Designing a minibinder for a putative phage abortive infection protein

The target is a putative phage abortive infection protein from Enterobacteriaceae, or possibly one domain of it. Its site is a mostly helical surface of aromatic and aliphatic side chains, mixed with polar and charged ones.

Target sequence: QNLSHYYRFLFNTFKFIDEAEVNDADKKRYANILRAQISNYELLMLFYNCLSEDGRKFQYYFEKYEVLDNLPVIKMAYKNHVLLVNKKCWGDNKQALELINCE

Starting binder, 66 residues: QDLRNASDETIDRMADDALDRLYNNPDDYGDDDDDDDEDIDRFIREFGPKVRPILRLIYINQFRPQ

Folding the sequences together gives this model.
């Protein structure tokens, strides 16, 4: 319903993982577990949230932890929007990378 | 001292404290003056259980690194 609490909580959780005193491989593993908790709908909404001025801070974690790896690009109304964030955010997302590499 | 080989009870307490801070931290993201306590309580009930195991894993890794 009100997604601002969800985005703030999710941002803070990625921040907690990133700042933890554990090695980088473990950080990536924990971030992957967190990413698995995000539904496809929530991930789609999160993508557009990160384009806002306040949400831009989230893009650092998108890039580092490849948060949009599982975003169902085929369900996006405007598939060229994948170009609005850094390629690193998409990880191994074939649907997004095909669009980005096709130019 | 007790953090070097933390018990399950200590790990659980740290995870619960961290979870509370994640909900209530006026961090750099979004609106810093969000003070609707009812929305926060509902969010904790719905999403806390999904995150708490992750916080536990992090603290176990950090304070019981075997």
């Amino acid at each position: 319903q009100n997604l601002s609490h969800y985005y703030r909580f999710l941002f803070n959780t990625f921040k907690f993982i990133d700042e933890a005193e554990v090695n980088d491989a473990d950080k990536k593993r924990y971030a992957n577990i967190l990413r698995a908790q995000i539904s496809n709908y929530e991930l789609l909404m999160l993508f557009y949230n990160c384009l806002s001025e306040d949400g831009r801070k989230f893009q650092y974690y998108f890039e580092k932890y490849e948060v949009l790896d599982n975003l169902p690009v085929i369900k996006m109304a405007y598939k060229n929007h994948v170009l609005l964030v850094n390629k690193k955010c998409w990880g191994d997302n074939k649907q997004a990378l095909e669009l980005i590499n096709c130019e | 001292q007790d953090l070097r080989n933390a018990s399950d009870e200590t790990i659980d307490r740290m995870a619960d404290d961290a979870l509370d801070r994640l909900y209530n931290n006026p961090d750099d993201y979004g609106d810093d003056d969000d003070d609707d306590d009812e929305d926060i309580d509902r969010f904790i009930r719905e999403f806390g259980p999904k995150v708490r195991p992750i916080l536990r894993l992090i603290y176990i890794n950090q304070f019981r690194p075997q």

Every complex here is a computed model, and every binding outcome is predicted rather than measured. Each trial modifies the reference, the best design so far, and all replacements are in the binder.

Trial 1. Problem: What do L22->F, Y23->I, D28->P and L57->I do? Binder L22 lies against target F9, N12, T13 and F16, while the other three touch target F9, K57 and Y30, respectively. Solution: The set is computed to be unfavorable and is dropped. No reliable complex emerges, so crowding at position 22 is only a guess.

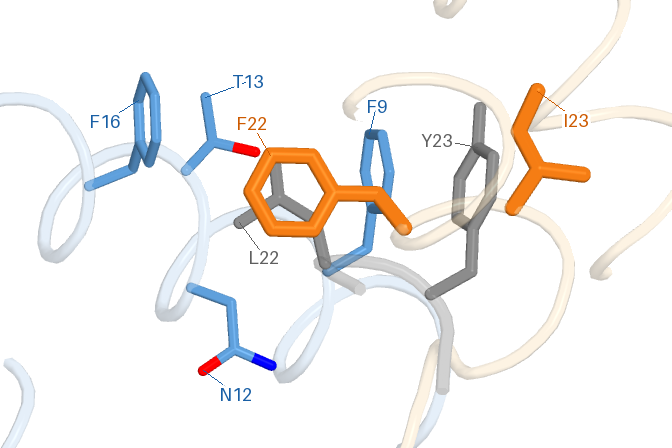
L22->F and Y23->I near target F9, N12, T13 and F16, with old side chains gray, new ones orange and target residues blue. The close-ups each come from a single predicted structure, whose polar contacts are dashed; the text goes by what most predictions agree on, which may be fewer bonds.

Trial 2. Problem: What about L22->Q, Y23->E, D34->Q and D39->H? Binder L22 and Y23 share target F9, while the aspartates make little contact. Solution: A weaker binder is expected, and the reference stays. Its placement is uncertain, but polar side chains may cover target F9 poorly.

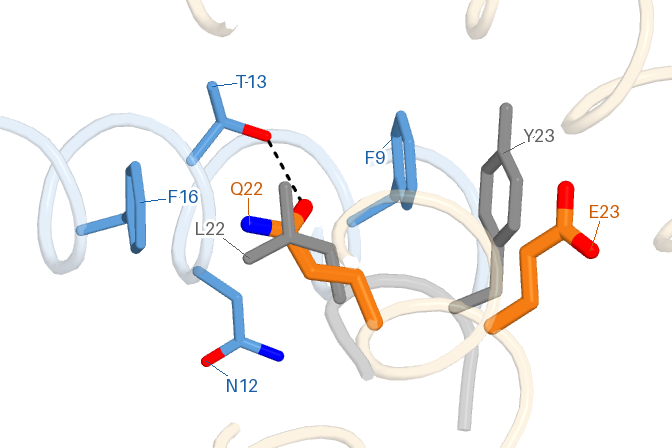
L22->Q and Y23->E near target F9, N12, T13 and F16.

Trial 3. Problem: Binder F47, in helix 2, rests on target Y6. How does F47->M fare alone? Solution: It is computed to be favorable and is kept. Methionine reaches target Y6, F9 and Q37, probably because a flexible chain fits among them better than a rigid ring.

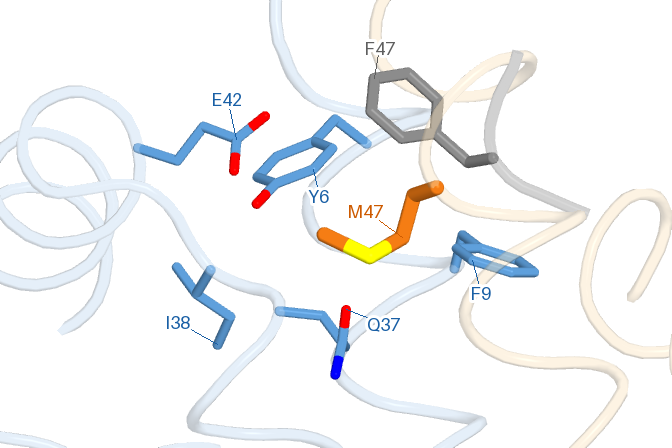
F47->M among target Y6, F9 and Q37.

Trial 4. Problem: What follows from N25->D, F43->L and N61->K? Binder N25 and F43 only graze the target, while N61 touches target V22 and hydrogen-bonds to D26 and Y30. Solution: The variant is expected to be a stronger binder and becomes the reference. Binder L43 settles against target H5, Y6 and F9, and K61 forms a salt bridge with target D26. Either could explain the gain.

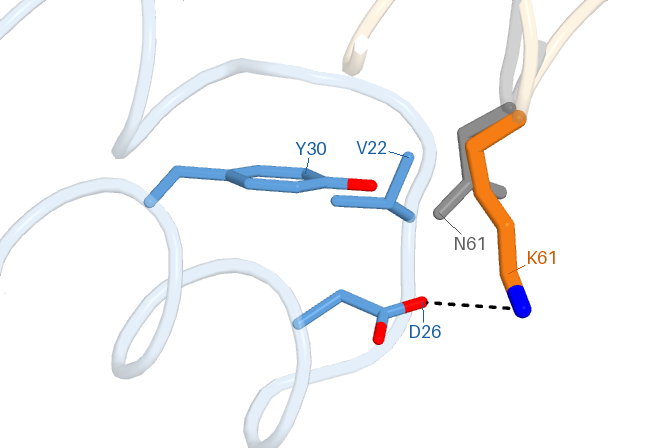
N61->K beside target V22, D26 and Y30.

Trial 5. Problem: How do D28->E, L57->F, I58->L and Q62->R fare? Binder I58 touches target F16, I17 and Y30, and the others meet target K57, Y30 and E21, respectively. Solution: They are computed to be strongly unfavorable and are discarded. Reshaping helix 2 may spoil its fit, but no dependable structure shows the cause.

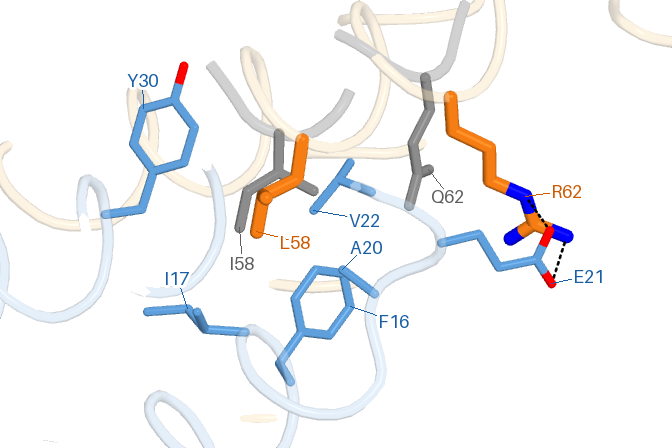
I58->L and Q62->R near target F16, I17, E21 and Y30.

Trial 6. Problem: What comes of L22->A, D27->E, I58->V and Y59->L? Binder L22 touches target F9, N12 and T13, D27 meets target R8 and N12, and the last two share target F16. Solution: The set is computed to be about neutral, so the reference stays. The smaller A22 and V58 give up some packing, which new backbone hydrogen bonds and a salt bridge from binder D28 to target K15 may offset.

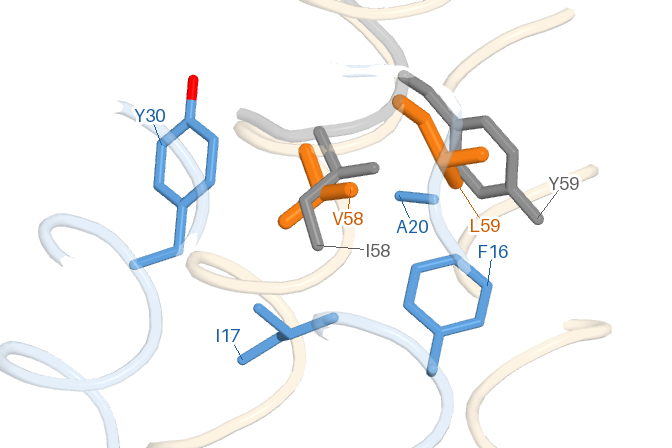
I58->V and Y59->L near target F16, I17 and Y30.

Trial 7. Problem: Binder I54 nestles among target I17, I33 and L34, and Q62 touches target E21. What do I54->L and Q62->N do? Solution: A much weaker binder is expected, and neither is kept. The complex cannot be modeled reliably, though this hydrophobic patch may prefer isoleucine's branching.

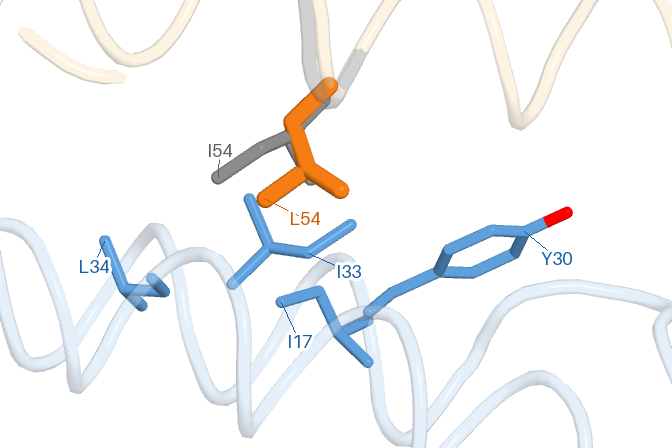
I54->L among target I17, Y30, I33 and L34.

Trial 8. Problem: What happens when Y23->I is paired with I58->V? Binder Y23 leans on target F9, and I58 on target F16, I17 and Y30. Solution: The pair is computed to be favorable and carries forward. Binder I23 keeps target F9 and adds a backbone hydrogen bond to H5, while V58 retains target F16 and Y30. Smaller branched side chains may let the helices seat better.

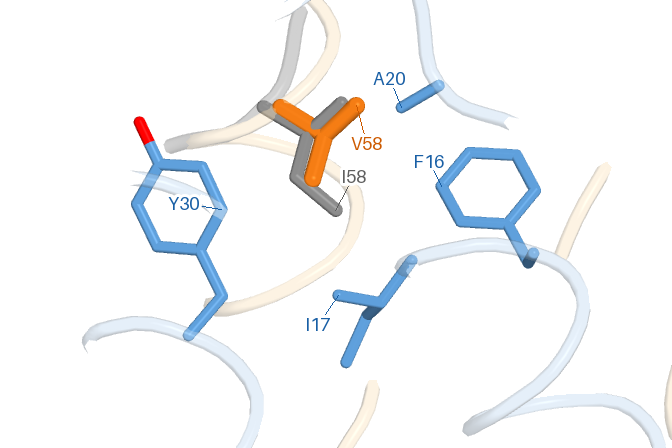
I58->V beside target F16, I17 and Y30.

Trial 9. Problem: What about I23->V, D27->F, I40->T and I54->T? In order, the old residues engage target F9 and H5, R8, Y6, and the patch around I33. Solution: This is expected to be a much weaker binder and is dropped. Binder V23 keeps its contacts, but F27 loses a salt bridge to target R8, T40 leaves target Y6, and T54 leaves target I33 and L34. Any of these losses may matter.

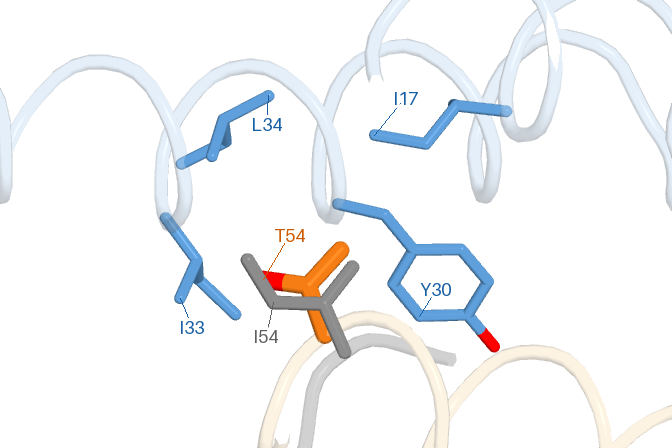
I54->T among target I17, Y30, I33 and L34.

Trial 10. Problem: Binder I40, early in helix 2, touches target Y6. What does I40->H do alone? Solution: It is computed to be unfavorable, and the reference stands. Histidine lies against target H5 instead, suggesting that losing Y6 is costly.

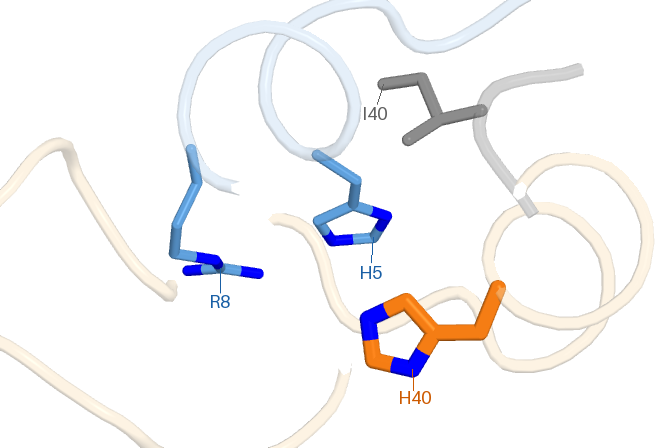
I40->H near target H5 and R8, with the old binder laid onto the new pose.

Trial 11. Problem: How do L43->S, I44->Y, V51->Y and I54->G fare? These helix 2 residues cover a strip including target Y6, F9, T13 and I33. Solution: Computed to be strongly unfavorable, the set is discarded. No trustworthy complex results. Serine and glycine plausibly remove packing, while the tyrosines may overfill the interface.

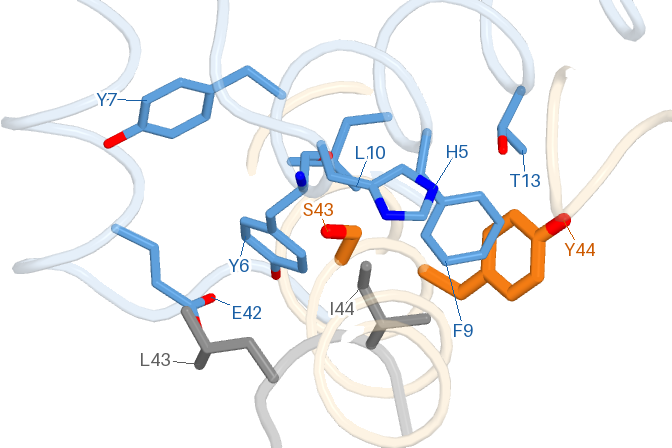
I44->Y and L43->S near target H5, Y6 and F9, with the variant laid onto the earlier design's pose.

Trial 12. Problem: What comes of D31->T, D33->E, D36->P and I40->D? The three loop aspartates have no lasting target contact, and binder I40 touches target Y6. Solution: A stronger binder is expected, and all four are kept. Binder P36 rests on target H5, and D40 hydrogen-bonds to the backbone of target H5 and Y6. Aspartate suits the exposed amides at the start of a helix, so it may help by capping this one.

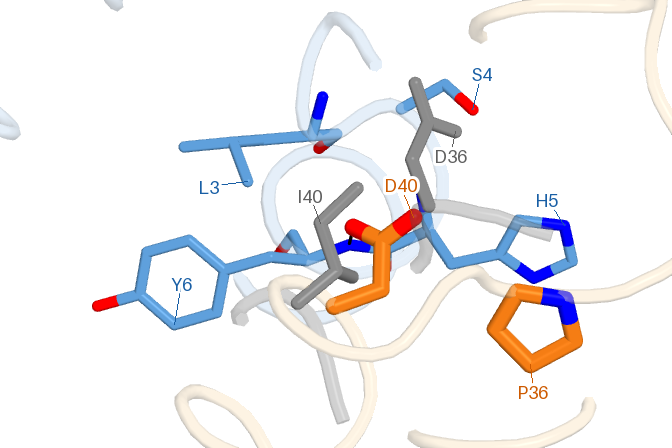
I40->D and D36->P near target L3, S4, H5 and Y6.

Trial 13. Problem: What if P36->D, D40->I, L43->F and M47->F restore the starting residues? The current four together cover target L3, H5, Y6, F9, L10 and Q37. Solution: The reversal is computed to be strongly unfavorable and is dropped. Binder D36 disengages, I40 cannot make the capping bonds, and F47 misses target L10. These losses probably add up.

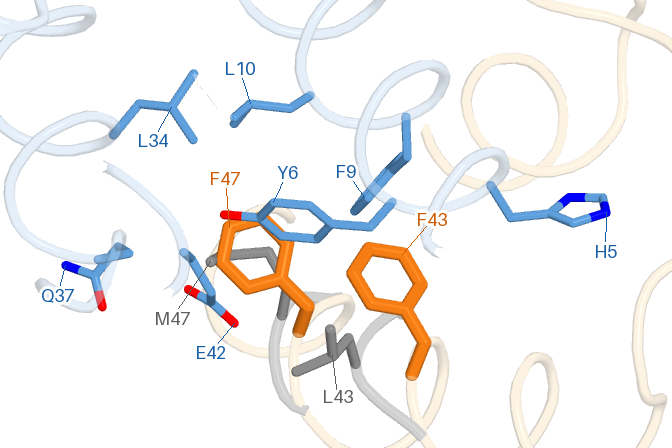
M47->F and L43->F near target Y6, F9, L10 and Q37.

Trial 14. Problem: What do L22->Y, D28->H and L43->Y do? Binder L22 touches target F9, N12, T13 and F16, D28 pairs with target K57, and L43 meets target L3 and Y6. Solution: The reference stays, as a much weaker binder is expected. Binder Y22 loses target F9 and T13, and H28 loses the salt bridge, both plausible causes. Binder Y43 keeps its partners and adds target E42.

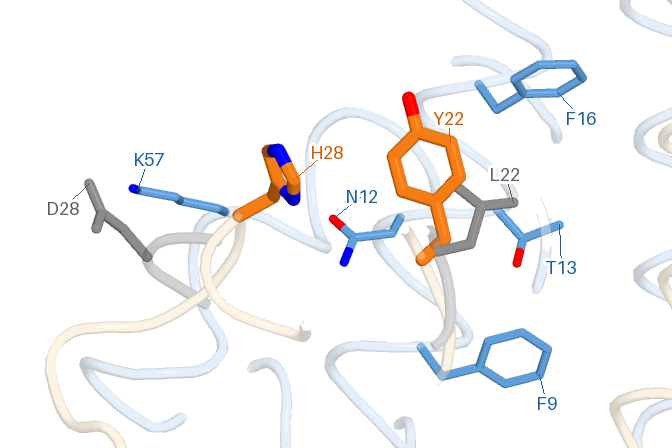
L22->Y and D28->H near target F9, N12, F16 and K57.

Trial 15. Problem: How do L22->A, P26->E, G30->P and D34->P fare? Binder L22 sits as before, P26 and G30 skim target R8 and D54, and D34 has a backbone hydrogen bond to target H5. Solution: The set is computed to be favorable and is adopted. Binder A22 keeps target F9 and N12, and E26 forms a salt bridge with target R8. That pairing may help, as may stiffening of the loop by the new prolines.

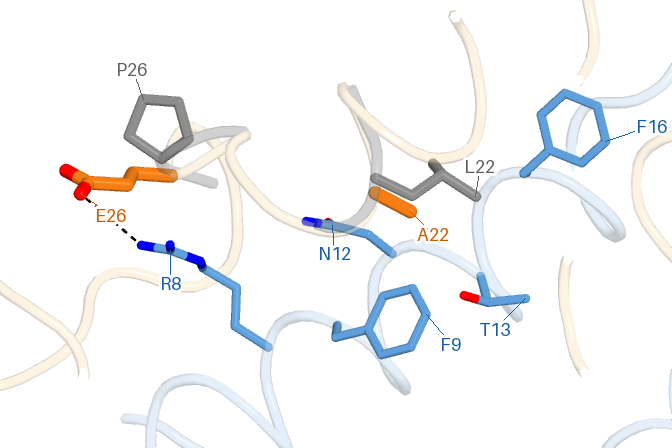
L22->A and P26->E near target R8, F9 and N12.

Trial 16. Problem: Binder Y59 lies against target F16. What does Y59->L do alone? Solution: Predicted binding is essentially unchanged, so tyrosine stays. Leucine makes the same contact, suggesting that a ring is optional here.

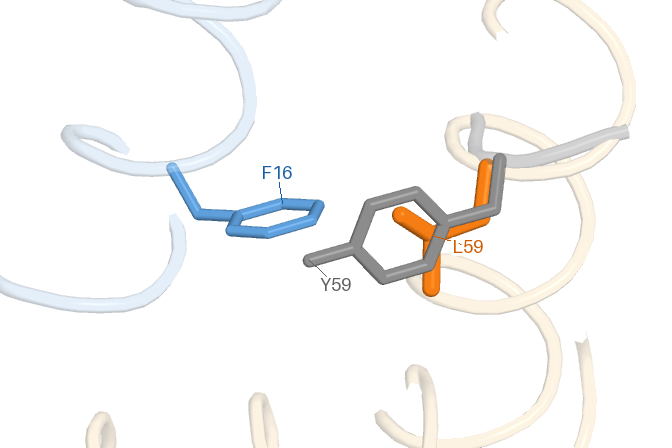
Y59->L beside target F16.

The best design is that of trial 15, which also carries the gains of trials 3, 4, 8 and 12. It is expected to be a much stronger binder than the start.

Final sequence: QDLRNASDETIDRMADDALDRAINDEDDYPTDEPDPDEDDDRLIREMGPKVRPILRLVYIKQFRPQ

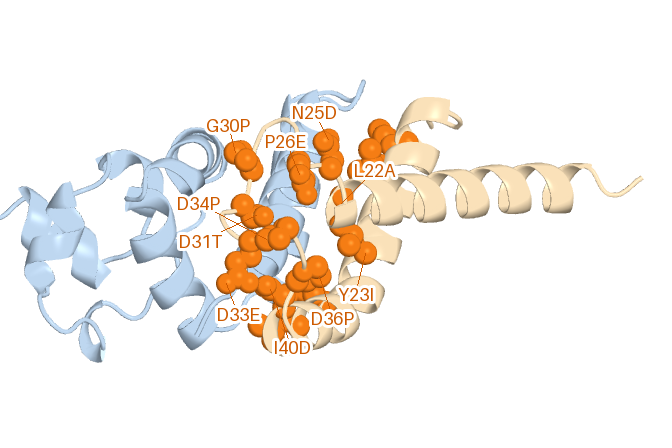
The final complex, with the target pale blue, the binder pale orange and side chains that differ from the start as orange spheres.

The predictions favor a hydrophobic binder face of modestly sized side chains. Binder L43, I44, M47 and V51 cover the area around target Y6 and F9, with A22 and I23 joining from helix 1. Binder I54 fills the patch at target I17, I33 and L34, while V58 and either tyrosine or leucine at 59 cover target F16. Of the gains, only methionine at 47 is isolated by a single replacement.

Around that face, the favored designs use polar partners: binder D40 for the start of the target's first helix, E26 for target R8, D28 for target K15 and K57, and K61 for target D26. The predictions disfavor histidine at binder position 40 and phenylalanine at 47. Less certainly, because the replacements come in groups, they argue against aromatics at 22, tyrosines at 44 and 51, and giving up binder D28 or I54.